The target is a halocyanin domain-containing protein from Natronoarchaeaceae.

Target sequence: MTHDNTLDRRRFLVATAGTAASATLLAGCSASGDEGDESGNGGGDGDGGDGGSGAPDAVADFLGDANNYDGVVDETGADEVTVAVGPGGNNSFDPAAVRVDAGTTVVWEWDSPNHNVVAENVPTDWSGHEDFENGGFTYEHTFEEAGEYLYVCTPHKSVGMKGAIIVE

Starting binder: KKTYYFVFVDKNDPTREVEAELKDDGTYVVEDEDENIDLRFKDFDEMSNILYKKYGFKPKSVKRDV

Every structure and binding outcome here comes from computation, not from measurement.

## Variant 1

Does changing the binder's R to D at position 16 and P to N at position 59 reduce its predicted affinity?

Prediction: No, it stays about the same.

Position 16 has no steady contact either way. P59 packs against the target's F132, whereas N59, in a different pose, only grazes the target's N114. The starting binder remains the running best.

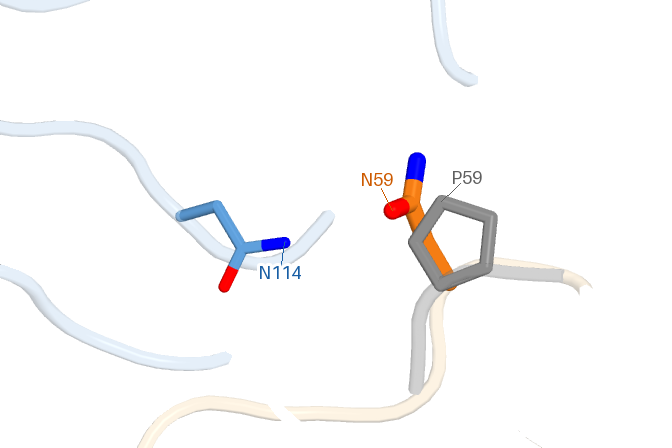
P to N at position 59 near the target's N114, with the old binder overlaid on the new pose (old side chain gray, new orange, target residues blue). In every panel, a dashed line is a polar contact in that particular model; only those that persist from model to model count as bonds in the text.

## Variant 2

Evaluate K to R at position 60 with S to E at position 61: better, worse or equivalent?

Prediction: Worse binder.

In the running best, K60 makes a backbone-to-backbone hydrogen bond with the target's F132, and S61 rests against the target's D131. The variant cannot be placed reliably. Arginine could keep a backbone bond, so suspicion falls on glutamate, which may repel the acidic D131.

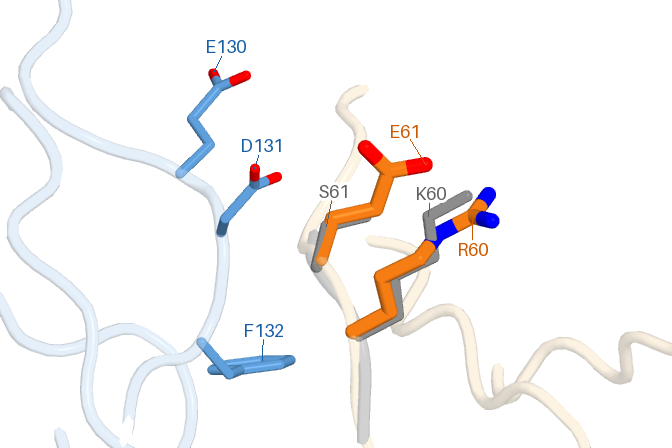
The replacements at 60 and 61, overlaid on the earlier pose beside the target's E130, D131 and F132.

## Variant 3

Do K to Q at position 42 and F to D at position 44 weaken predicted binding?

Prediction: Yes, they weaken it.

K42 has no steady contact, but F44, on the binder's helix, packs against the target's F132 and P155. No convincing pose emerges, plausibly because a small, charged aspartate suits that nonpolar patch poorly.

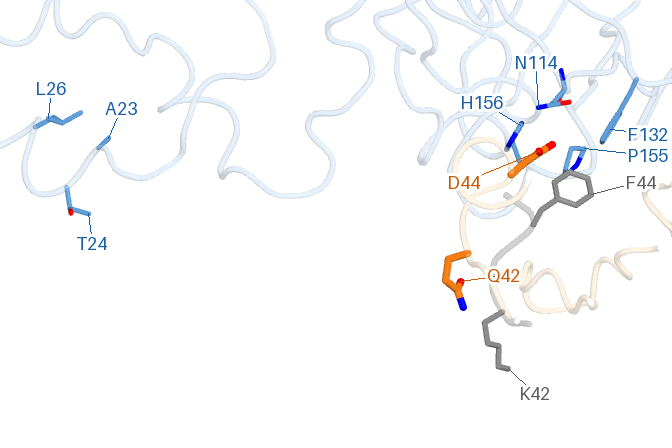
The replacements at 42 and 44, with target residues including F132, P155 and H156.

## Variant 4

Do D to N at position 38 and S to E at position 61 reduce predicted affinity?

Prediction: Yes, they reduce it.

D38 makes no lasting contact, and the variant's pose is uncertain. Glutamate at 61 has now lost with two different partners, strengthening the case against an acid beside the target's D131.

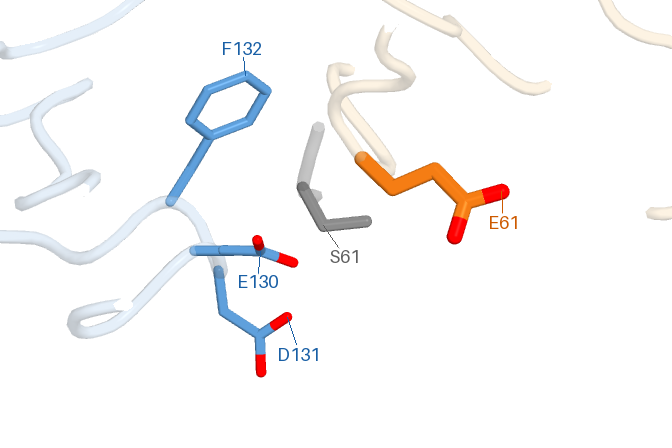
S to E at position 61, with the target's E130, D131 and F132.

## Variant 5

Is the binder better, worse or equivalent with R to K at position 16 and K to P at position 42?

Prediction: Roughly equivalent.

The pose shifts, but neither position engages the target steadily, before or after. The loop at 42 seems to tolerate even proline. The running best stands.

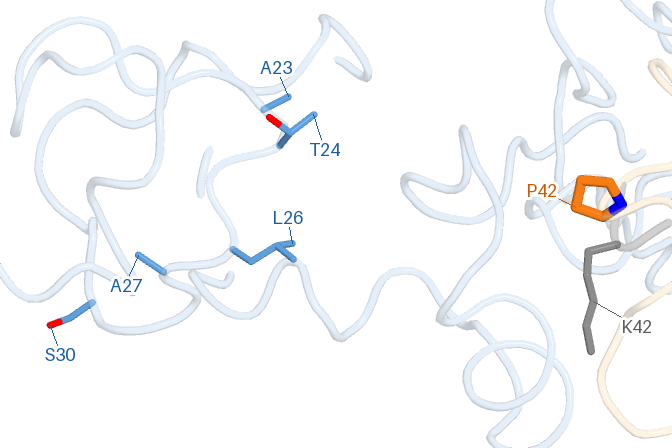
K to P at position 42, with target residues including A23, T24 and L26.

## Variant 6

Do D to N at position 34 and F to Y at position 41 make a weaker predicted binder?

Prediction: No, binding is essentially unchanged.

Removing a loop charge and adding a strand hydroxyl moves the pose, but neither site has a steady target partner in either form. Neither replacement is kept.

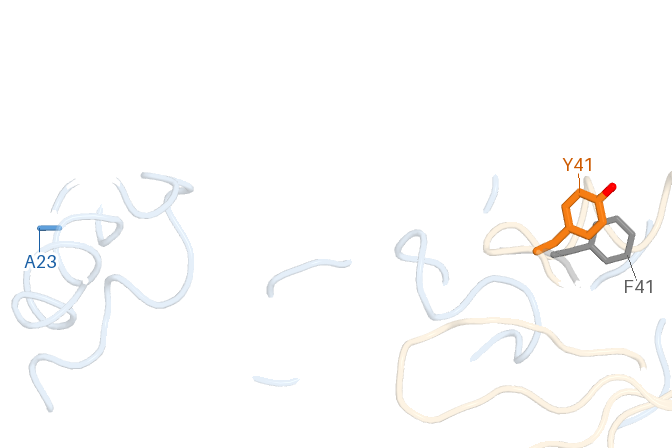
F to Y at position 41, with the target's A23.

## Variant 7

Does N to G at position 36 lower predicted affinity?

Prediction: No, it leaves it about as is.

This strand residue has no consistent target contact to lose, and glycine adds none, though the pose shifts. N36 stays.

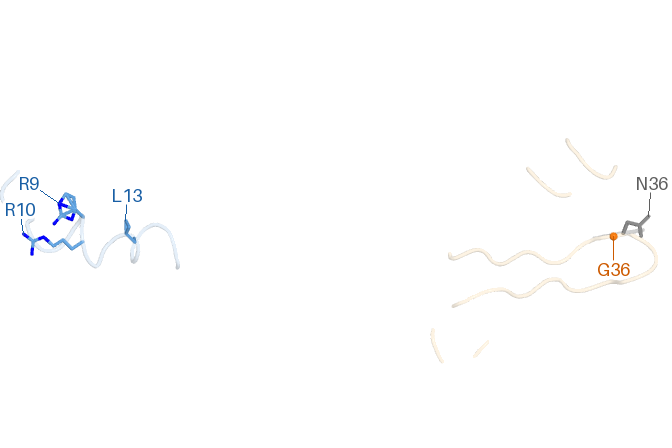
N to G at position 36, with the target's R9, R10 and L13.

## Variant 8

Evaluate D to Y at position 13 with R to E at position 16: better, worse or equivalent?

Prediction: About equivalent.

Again the pose moves without either position engaging the target, and the running best holds. Position 16 appears indifferent to charge, having accepted aspartate, lysine and glutamate.

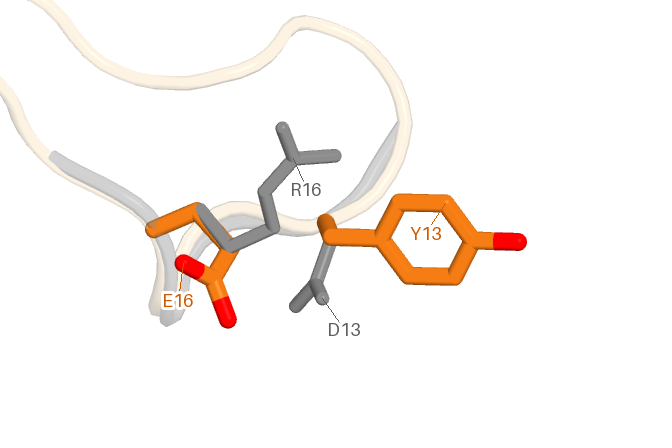
The replacements at 13 and 16, with the old binder overlaid on the new pose and no target residue close enough to draw.

## Variant 9

Does Y to W at position 28 weaken predicted binding?

Prediction: Yes, it does.

Y28 only brushes the target's P155, yet with tryptophan there is no dependable pose. So light a contact hardly explains the loss. The larger ring may crowd the interface or the binder's own fold.

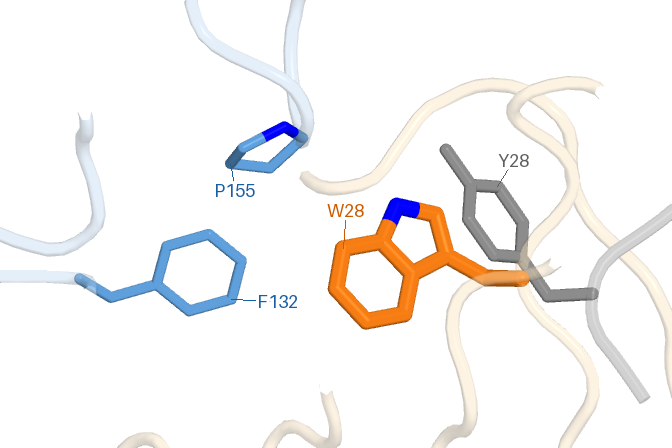
Y to W at position 28, with the target's F132 and P155.

## Variant 10

Do N to T at position 36 and S to T at position 61 reduce predicted affinity?

Prediction: No, they raise it.

The binder adopts a different pose. Like serine, T61 packs against the target's D131, but it also hydrogen-bonds to that residue and to the backbone of the target's E130. Threonine keeps a hydroxyl and adds branching that favors strands. T36, where asparagine had no steady partner, just skims the target's T6 and R9. Position 61 looks the likelier contributor, though neither is tested alone. Both enter the running best.

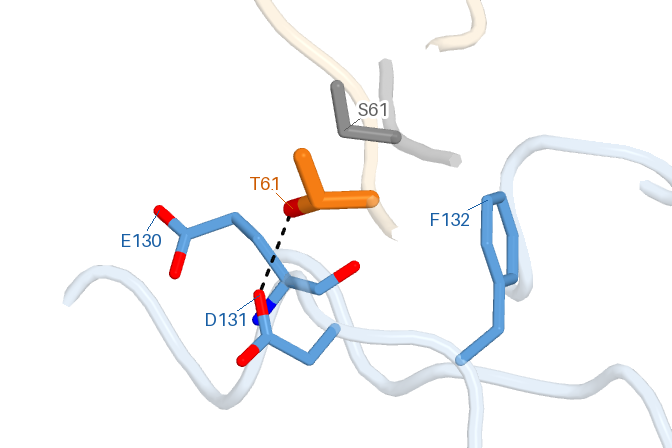
S to T at position 61, with the target's E130, D131 and F132.

## Variant 11

Better, worse or equivalent: F to W at position 6 with E to V at position 35?

Prediction: Worse binder.

In a shifted pose, W6 keeps phenylalanine's packing against the target's F132, T154 and P155, and adds a hydrogen bond to T154. Position 35 has no steady contact either way. The contacts don't account for the loss, and an extra hydrogen bond evidently guarantees nothing.

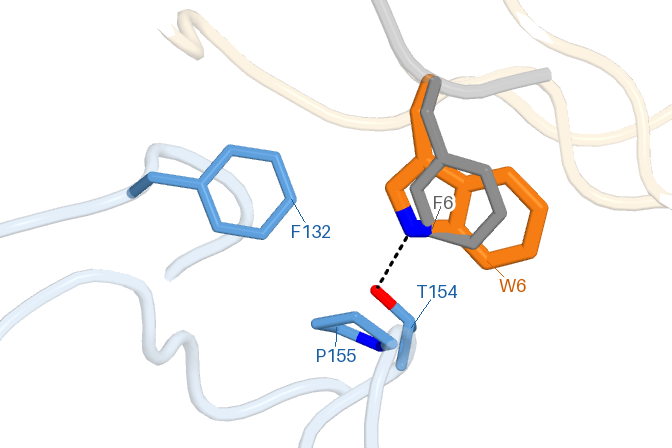
F to W at position 6 by the target's F132, T154 and P155, with the old binder overlaid on the new pose.

## Variant 12

Do T to G at position 36 and T to R at position 61 make a weaker predicted binder?

Prediction: Yes, weaker.

R61 still lies against the target's D131 but loses threonine's hydrogen bonds, and G36 gives up the faint contacts with the target's T6 and R9. The pose shifts, and the binder's V62 gains a backbone bond to the target's E130. Since glycine at 36 was harmless earlier, the inference is that an opposite charge cannot substitute for a well-placed hydroxyl.

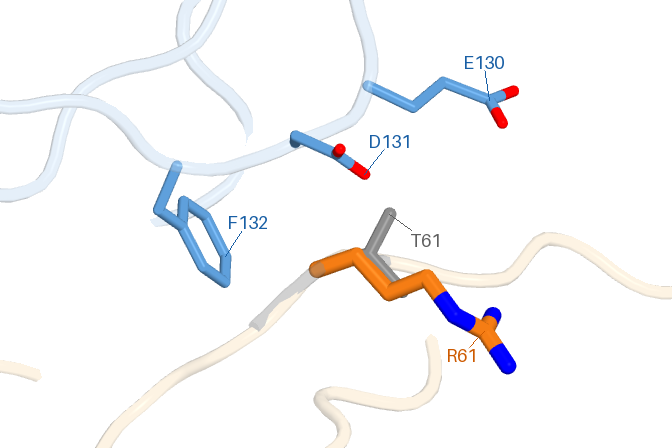
T to R at position 61, with the target's E130, D131 and F132.

## Variant 13

Does R to I at position 64 reduce predicted affinity?

Prediction: No, it raises it.

R64 hydrogen-bonds to the backbone of the target's A119, while I64 only grazes the target's V118 and E130. As the pose adjusts, the binder's K2 gains a hydrogen bond to the backbone of the target's E120. Isoleucine's preference for strands may help seat this end of the binder. It joins the running best.

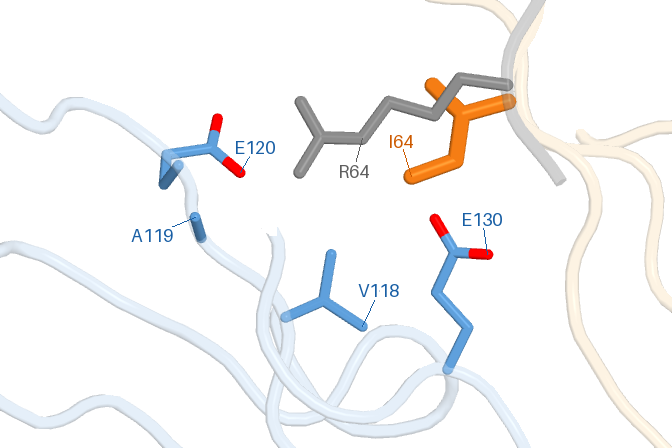
R to I at position 64, with the target's V118, A119, E120 and E130.

## Variant 14

Evaluate S to A at position 48 with K to R at position 63: better, worse or equivalent?

Prediction: Better binder.

Position 48 brushes the target's N114 in both forms, and 63 has no steady contact. The gain may be indirect: alanine favors helices, and in the shifted pose F44, on the same helix, picks up packing against the target's F132. Both replacements carry forward.

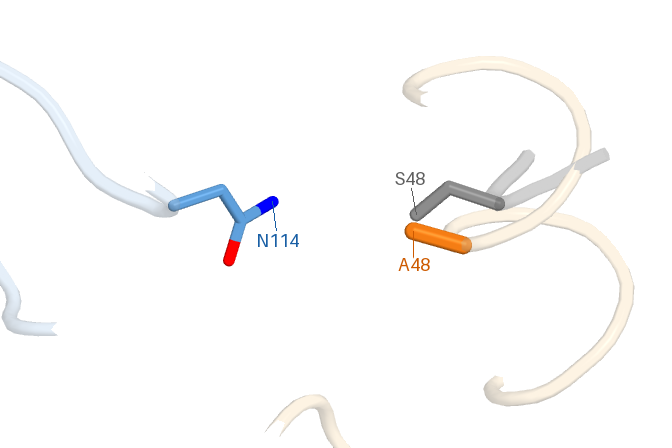
S to A at position 48, with the target's N114.

## Variant 15

Do F to R at position 6 and F to W at position 41 weaken predicted binding?

Prediction: Yes, by a large margin.

F41 has no steady contact, but F6 sits against the target's F132, T154 and P155. The variant finds no reliable pose. Putting a charge on that largely nonpolar surface is the likely cause, although W41 could also disturb the fold.

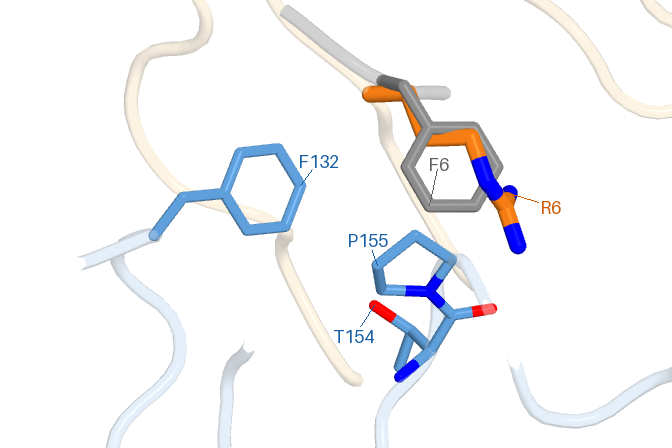
F to R at position 6, overlaid on the earlier pose by the target's F132, T154 and P155.

## Variant 16

Do G to L at position 26 and M to I at position 47 lower predicted affinity?

Prediction: No, they raise it.

L26 packs against the target's S158, which glycine did not reach. Position 47 has no steady contact either way. With a shift in pose, the binder's Y4 meets the target's K157 and its Y28 hydrogen-bonds to S158, while its I37 leaves the target's V14. Broader coverage of this target loop may explain the gain. Both replacements are kept.

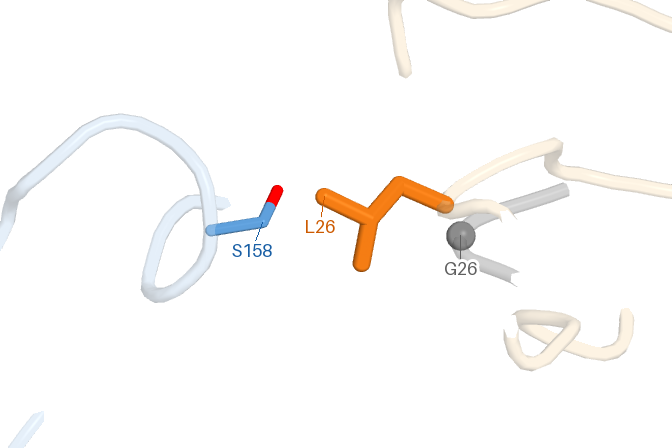
G to L at position 26, with the target's S158.

## Variant 17

Better, worse or equivalent: V to I at position 7 with T to I at position 61?

Prediction: Worse binder.

I7 loses valine's slight touch on the target's F132. I61 packs against the target's E130 and D131 but lacks the hydroxyl behind threonine's hydrogen bonds, suggesting that branching alone is insufficient. In the shifted pose, the binder's V62 gains a backbone bond to E130, but its Y4 and Y28 lose the target's K157 and S158.

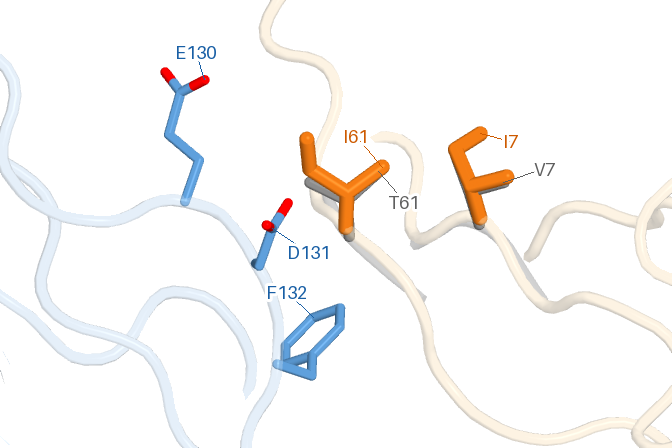
The replacements at 7 and 61, with the target's E130, D131 and F132.

## What the predictions favor

The overall best is variant 16, carrying L26, T36, I47, A48, T61, R63 and I64. It has a confidently modelled interface and is predicted to bind far better than the starting binder.

Final binder: KKTYYFVFVDKNDPTREVEAELKDDLTYVVEDEDETIDLRFKDFDEIANILYKKYGFKPKTVRIDV

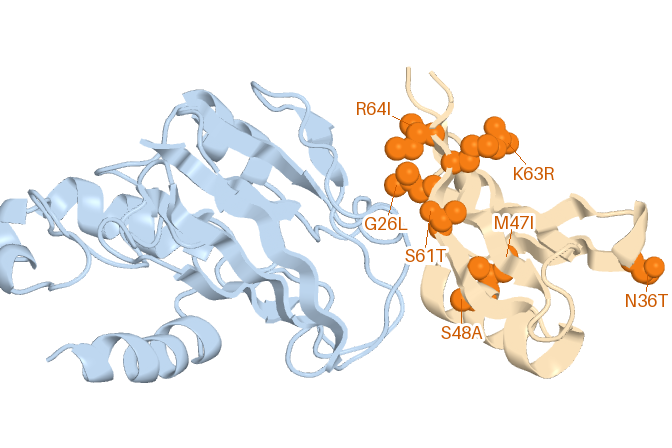
The final complex, with the target pale blue, the binder pale orange and the changed side chains as orange spheres.

The predictions favor covering the target's F132 and P155 with phenylalanines at binder positions 6 and 44, with P59 also against F132. Around them, the binder's Y4 hydrogen-bonds to the target's E120, D45 to H156, and Y28 to S158 and the P155 backbone. Leucine at 26 extends the packing to S158.

Along the target's E130 to F132, they favor a binder strand with a backbone bond from K60, nonpolar packing from V62, and a small, branched, hydroxyl-bearing threonine at 61. Isoleucine is preferred over arginine at 64.

Avoid charges at 6 and 44, tryptophan at 28 and possibly 6, and glutamate, arginine or isoleucine at 61. Of these, only tryptophan at 28 was tested alone, so the other warnings remain inferences.